How does a small helical protein grip a surface made largely of polar loops? That is the problem posed by this site on a T4SS effector of the SepA family, from Alphaproteobacteria. Its exposed backbone, amides and charges are already well served by water, so a binder must offer them well-placed partners while covering what nonpolar surface it can reach.

The target sequence is: MSPVVRISDAAFEGLRLISKWHETDTPSKSVDLLVRRELNRLGLEREVVEELIVDAVGTELIHFKEAPGLSFTKISFAQVDGQDVKKPNWASLLLEMVRALHSKGYSNSRLVSELQIPAKTGQFEESGFKFYRDLQISFQGQSAMDAWKEIERIARKFSISVEVIFHWRDNPKAQYPGKCGKLKVEFDGC

The starting minibinder, 64 residues long, is: MSKLEKFKRQLEIAVNGEADDAEDPEAAFKRLLRQFKADGDEREEYEEAFRALLREWKRDNGLL

Modelled complex:
């Protein structure tokens, strides 16, 4: 049985705005996410943080060393170099990885040359490409699996850490319908 | 991969929301039709591909 707590009307309204911003279903799930974020910011127990994410999603978390089939997945949580990705999905996670590479000094043709997905310098919005003004490059929309392949490759080659927690939609074509998974690439002082 | 197959792939990505939030299927079709510069006889092939994908999308979303 889950605990119950009283909060002010102002705090509850704040949770409603946060729920809309983070696309959580209920204020309770928003509280769980906020607590997880604060525990992470304070450097407190990582297992507790992961358990709160699982409770918010409502199933057990499977830790994958190798990416499973990612069709019909939705990202619940993602970080790049310890920074939360706002409104994470596979495209925005890939974009944040490319931004991390750009912040390491790769720009224009040099940035494009390091990508293995279709990419071009400058504005190019044909054949499923999107232009990213801050980067001054364009690259093509990728499936979830192809996005993760590029994310992982960049992460390993350039020592950029990444963590993603996702779930499969309840669709019979999904590899693990309704389940949650975690993928990561980590670096410590090792 | 043919131009039509590349179009189908990009349409599936957009409509099913695999890499991004799912787009409205009609909006995704119009955007990609423009991006692939499909005109004349090619347009009919792309429209047929969209109708097939839309039928499958409706089935997967419980609308059929």
């Amino acid at each position: 049985m889950s605990p119950v707590v009283r909060i002010s009307d102002a705090a509850f309204e704040g949770l409603r705005l946060i729920s809309k911003w983070h696309e959580t279903d209920t204020p309770s799930k928003s509280v769980d996410l906020l607590v997880r974020r604060e525990l992470n910011r304070l450097g407190l127990e990582r297992e507790v943080v992961e358990e709160l994410i699982v409770d918010a999603v409502g199933t057990e978390l499977i830790h994958f060393k190798e990416a499973p089939g990612l069709s019909f997945t939705k990202i619940s949580f993602a970080q790049v170099d310890g920074q939360d990705v706002k409104k994470p999905n596979w495209a925005s996670l890939l974009l944040e990885m490319v931004r991390a590479l750009h912040s390491k000094g790769y720009s224009n043709s040099r940035l494009v040359s390091e990508l293995q997905i279709p990419a071009k310098t400058g504005q190019f919005e044909e054949s499923g490409f999107k232009f990213y003004r801050d980067l001054q490059i364009s690259f093509q929309g990728q499936s979830a699996m192809d996005a993760w392949k590029e994310i992982e490759r960049i992460a390993r080659k350039f020592s950029i850490s990444v963590e993603v927690i996702f779930h499969w939609r309840d669709n019979p074509k999904a590899q693990y319908p309704g389940k949650c998974g975690k993928l990561k690439v980590e670096f410590d002082g090792c | 991969m043919s131009k039509l197959e590349k179009f189908k792939r990009q349409l599936e990505i957009a409509v099913n929301g695999e890499a991004d939030d799912a787009e409205d299927p009609e909006a995704a079709f119009k955007r990609l039709l423009r991006q692939f510069k499909a005109d004349g006889d090619e347009r009919e092939e792309y429209e047929e591909a969209f109708r097939a994908l839309l039928r499958e999308w409706k089935r997967d979303n419980g609308l059929l």

Every structure and every change in binding described here is a computational prediction, and none has been observed in an experiment.

In the starting model, the binder's first helix pairs R9 with target D146 and lays Q10 and I13 against the target around G141. From the second helix, Q35 hydrogen bonds to the target backbone and F36 rests on target S127. Each candidate is made from the best design so far, called the reference, and compared with it.

The first candidate carries D20->S, in the loop after the first helix, where the aspartate forms a salt bridge with target K130. Is this variant a stronger binder? No, it is predicted to be weaker, and the reference stays. No reliable bound arrangement emerges, so the serine's contacts are unknown. Losing a negative charge near the lysine is a plausible cause.

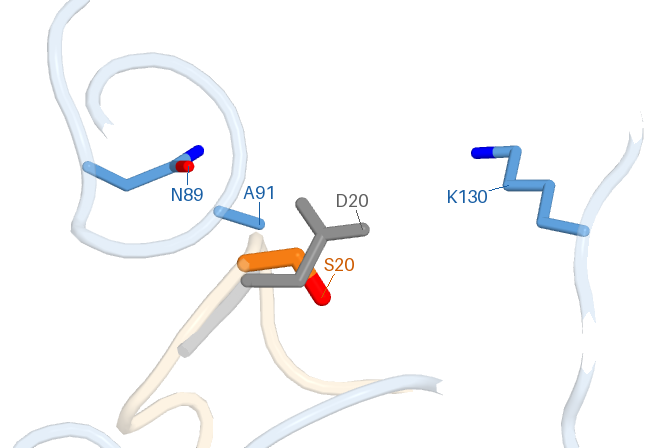
D20->S is shown with target N89, A91 and K130, with the old side chain in gray, the new one in orange and the target's residues in blue. Here and below, any dashes link polar atoms that lie close in one sampled model; the text counts only contacts that most of the models share.

The next candidate combines A19->P and F36->Y. Loop residue A19 only grazes target N89, A91 and S92, while F36 lies against target S127. What does the pair do to binding? It greatly impairs predicted binding and is dropped. Again the model cannot place the binder with confidence. Proline restricts the backbone and removes its amide hydrogen, while tyrosine adds a hydroxyl that needs room and a partner. Either could be responsible.

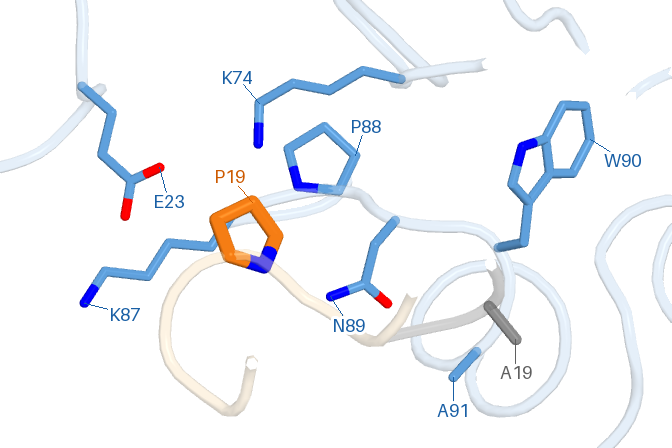
A19->P is shown near target K87, P88, N89, W90 and A91, with the variant laid onto the earlier design's pose.

Now A19->M comes with D60->S. The alanine brushes the target around N89, and D60, in the third helix, only just reaches target N171. In which direction does this push binding? Upward, in the prediction, and this candidate becomes the reference. S60 hydrogen bonds to N171, while M19 finds no lasting target contact. A small hydroxyl suits an exposed amide, which may help, but the two substitutions cannot be credited separately.

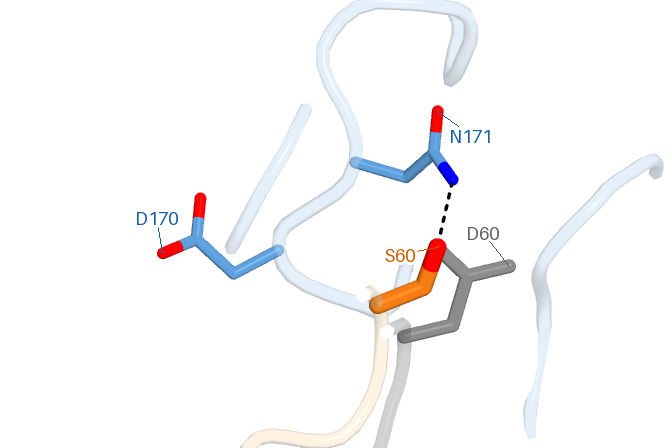
D60->S is shown with target D170 and N171, with the old binder laid onto the new pose.

The following candidate has S60->D and N61->D, replacing the serine bonded to target N171 and an asparagine that skims target R169. Is binding lower or higher afterward? Neither, as computed it is essentially the same, and the reference is kept. D60 hydrogen bonds to N171 and packs against it, D61 forms a salt bridge with R169, and binder D21 gains one with target K87. Exposed ion pairs may do little more than repay the cost of displacing water.

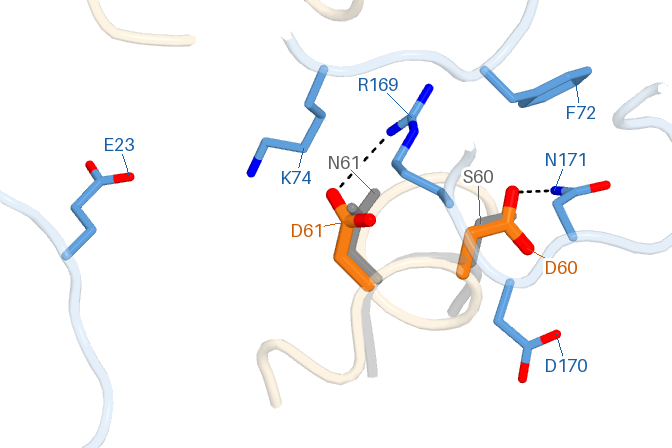
S60->D and N61->D are shown with target residues including F72, R169, D170 and N171.

Next come P25->A and S60->Y. P25, in the second helix, has no persistent contact with the target, and S60 holds its hydrogen bond to target N171. Does this make a stronger binder? Yes, the model predicts so, and both substitutions are carried forward. A25 still makes no regular contact, while Y60 trades the hydrogen bond for packing against target N171 and P172. Elsewhere, binder E18 settles on target A91 and binder E56 pairs with target K173, though binder E23 loses a salt bridge with target K130. The gain could come from the ring's packing or from a helix adjusting to the loss of proline.

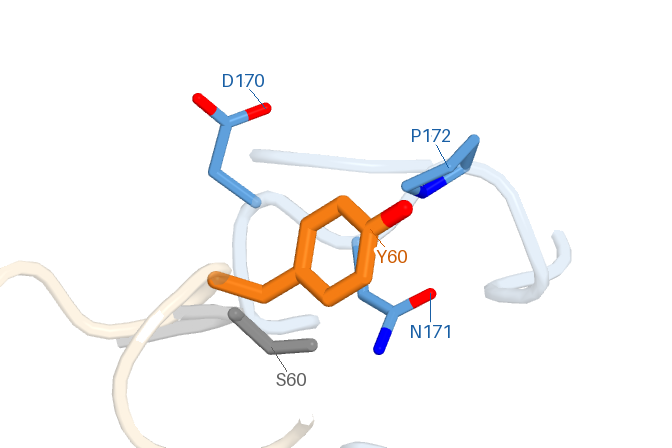
S60->Y is shown with target D170, N171 and P172.

Consider F36->N on its own, which replaces the ring resting on target S127 with a small amide. What does this do to binding? It sharply impairs modelled binding, so F36 stays. No trustworthy complex results. The ring probably covers this stretch of target loop, and may support the binder's fold, in a way asparagine cannot. The earlier tyrosine variant also fared badly, although its accompanying proline prevents a verdict on tyrosine itself.

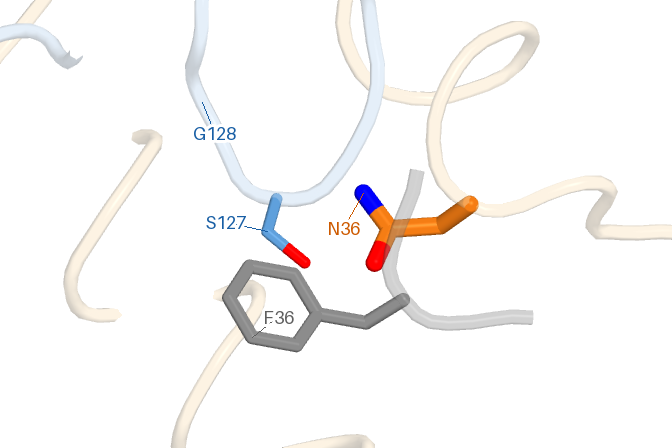
F36->N is shown with target S127 and G128.

G17->N puts a side chain at the end of the first helix, where glycine makes only glancing contact with target N89, W90 and A91. Which way does binding move? Upward, by the model's estimate, and N17 joins the reference. The asparagine packs against target W90 and hydrogen bonds to the backbone of target Q142. It seems to fill an unused space with fitting chemistry, a flat amide that can lie against a ring while satisfying a backbone group.

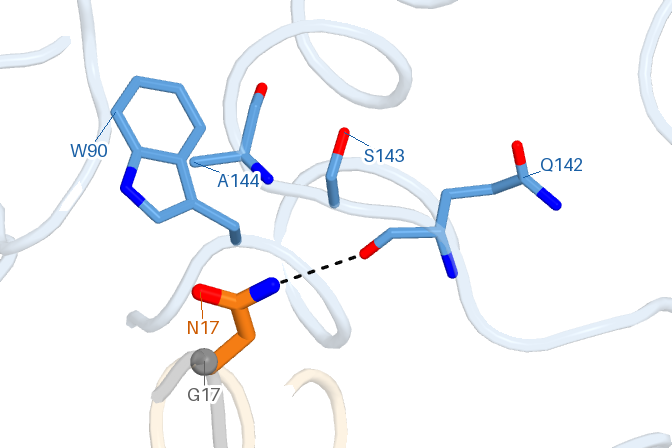
G17->N is shown with target W90, Q142, S143 and A144.

With N17 in place, Y60->S removes the ring that leans on target N171. Is binding lower or higher? Neither, the prediction is about the same, and Y60 remains. S60 hydrogen bonds to N171, as does binder E56. Packing and hydrogen bonding look interchangeable here, which hints that P25->A mattered in the earlier pair.

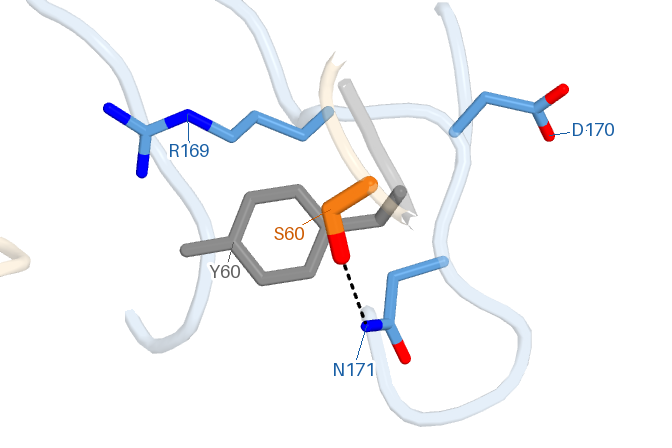
Y60->S is shown with target R169, D170 and N171.

D20->E lengthens the loop's acidic side chain, which in the current reference merely grazes target K74. Is this variant a stronger binder? No, it is expected to bind about as well, and D20 is retained. E20 only brushes target N89. Since glutamate is tolerated and serine was not, charge may matter more than length. That reading is tentative, because the backgrounds differ and neither acid now pairs with target K130.

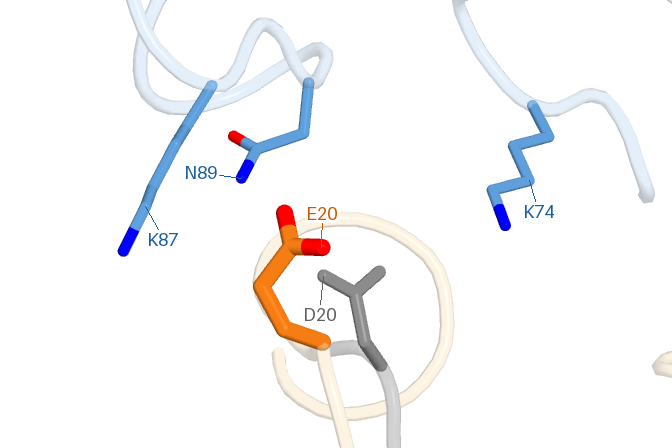
D20->E is shown with target K74, K87 and N89.

Another candidate joins A22->V and G40->P, at two loop positions without sustained target contact. What do they do to binding? They leave predicted binding essentially unchanged and are not kept. Neither new residue engages the target. Both limit backbone freedom, but the loops apparently accommodate them without benefit.

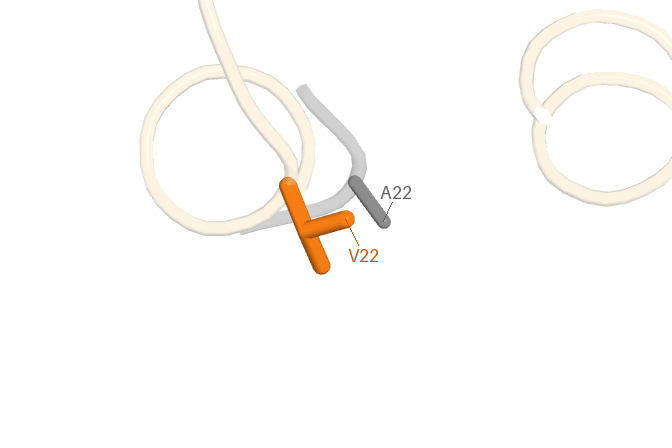
A22->V is shown, with no target residue close enough to be drawn.

A27->G removes a methyl group from the second helix, at a position that makes no steady contact with the target. In which direction does it push binding? Upward, according to the model, giving a new reference. G27 does not engage the target either, but the preceding loop does. The backbone of binder M19 hydrogen bonds to target N89, while binder D21 and E23 form salt bridges with target K87 and K130, respectively. Glycine usually destabilizes a helix, yet here its flexibility or small size may let the loop settle against the target.

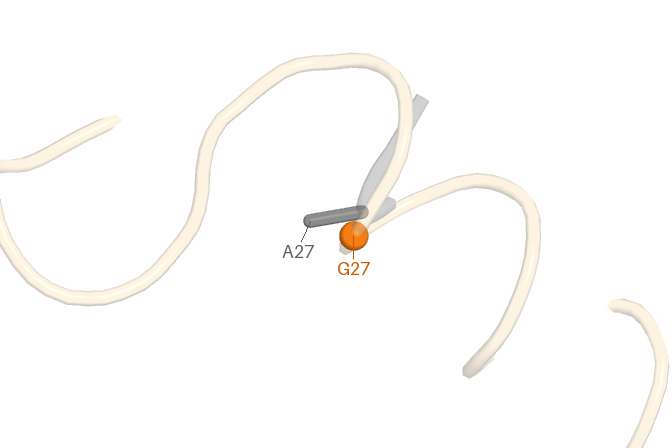
A27->G is shown, with no target residue near enough to appear.

Next door, A28->I enlarges another residue that stays clear of the target. Is binding lower or higher? Lower, in the calculation, so A28 stays. I28 makes no lasting target contact, and the loop's links through M19, D21 and E23 disappear. The bulky, branched side chain probably shifts the binder's own packing and draws the loop out of position.

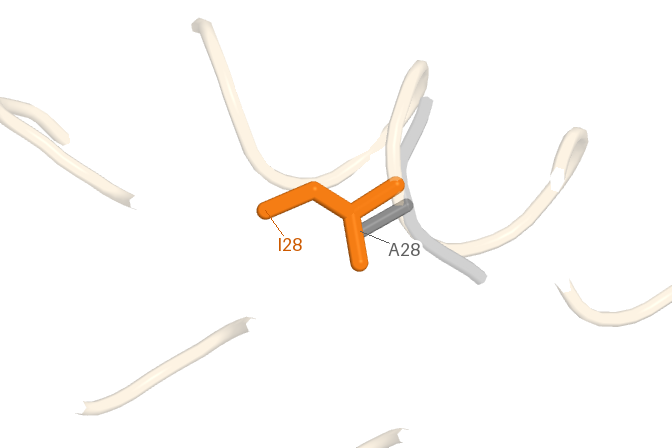
A28->I is shown, with no target residue within drawing range.

Y60->S is now tried in the reference containing G27, where the tyrosine lies against target N171 and P172. Is this variant a stronger binder? No, its predicted binding is about the same, and the reference holds. This time S60 only skims target R169 and N171, suggesting that the interface depends little on the ring's contacts.

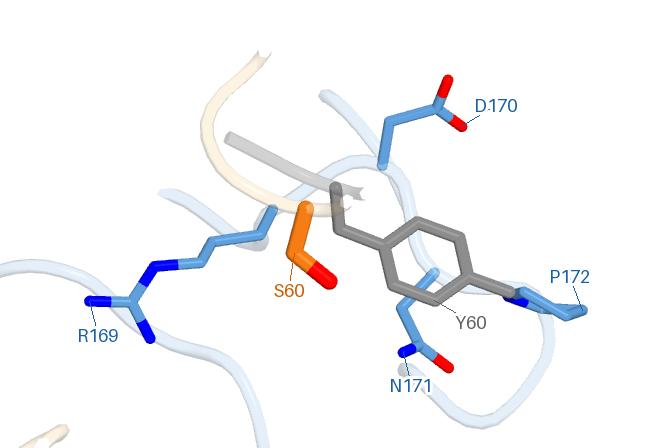
Y60->S is shown with target R169, D170, N171 and P172.

The same Y60->S is then paired with D24->E. Y60 rests on target N171 and P172, while D24, just before the second helix, has no regular target partner. What does this combination do to binding? It impairs computed binding and is set aside. S60 packs against target R169 and hydrogen bonds to N171, and E24 stays unengaged. Binder N17 gains contacts with target W90 and A144, but the links through M19, D21 and E23 are lost. Because Y60->S alone was neutral, suspicion falls on D24->E. Aspartate often caps the start of a helix, and glutamate may hold that junction less well.

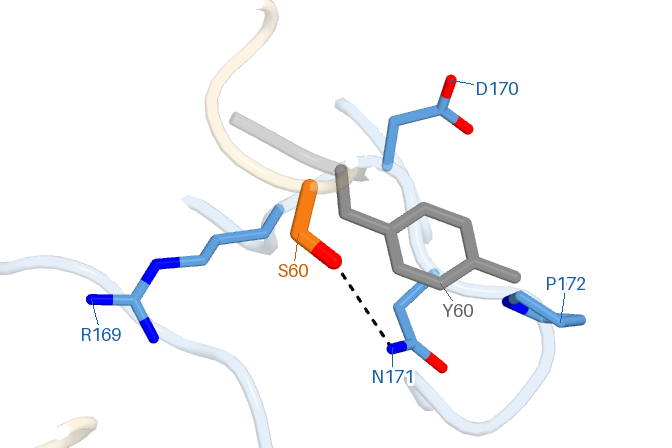
Y60->S is shown beside target R169, D170, N171 and P172.

Now Y60->S is combined with L53->I, also in the third helix. The tyrosine again starts against target N171 and P172, and L53 has no consistent target contact. Which way does binding go? Upward, as predicted, and both substitutions enter the reference. S60 packs against target R169, and both S60 and binder E56 hydrogen bond to target N171. I53 remains out of contact. Since serine alone changed little, isoleucine probably contributes, perhaps by adjusting how the helix sits. It was never tested alone, and the contacts do not settle the mechanism.

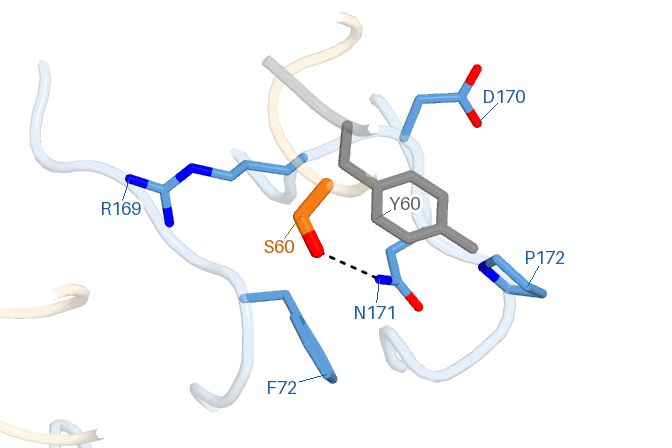
Y60->S is shown with target F72, R169, D170, N171 and P172.

This candidate is the best overall, with a confidently modelled interface and predicted binding far better than that of the start. It carries G17->N, A19->M, P25->A, A27->G, L53->I and D60->S.

Its sequence is: MSKLEKFKRQLEIAVNNEMDDAEDAEGAFKRLLRQFKADGDEREEYEEAFRAILREWKRSNGLL

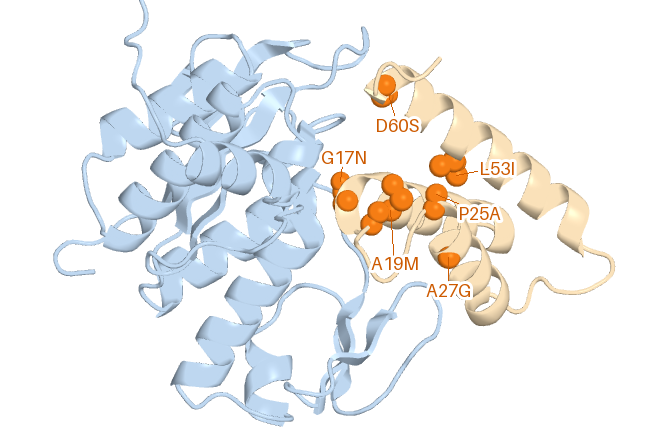
The whole final complex is shown with the target in pale blue, the binder in pale orange and the side chains that differ from the start as orange spheres.

So what does this target want from a binder? The predictions favor phenylalanine at 36 against target S127, and asparagine at 17, reaching target W90 and the backbone of Q142. Around them, R9 pairs with target D146, I13 covers target G141 to S143, and Q10 and Q35 bond to exposed target backbone. These persist from the start, though none was varied.

The models also favor an acidic stretch after the first helix, with E18 and E23 meeting target K130, D21 meeting target K87, and the backbone of residue 19 bonded to target N89. Aspartate at 24 and small residues at 27 and 28 appear to support that arrangement. Near target R169 and N171, polar E56, S60 and N61 fit, with isoleucine at 53, but position 60 is permissive and extra salt bridges bring no predicted gain. The changes to avoid are a small polar residue at 36, loss of the acid at 20, bulk at 28, probably glutamate at 24, and the combination of proline at 19 with tyrosine at 36.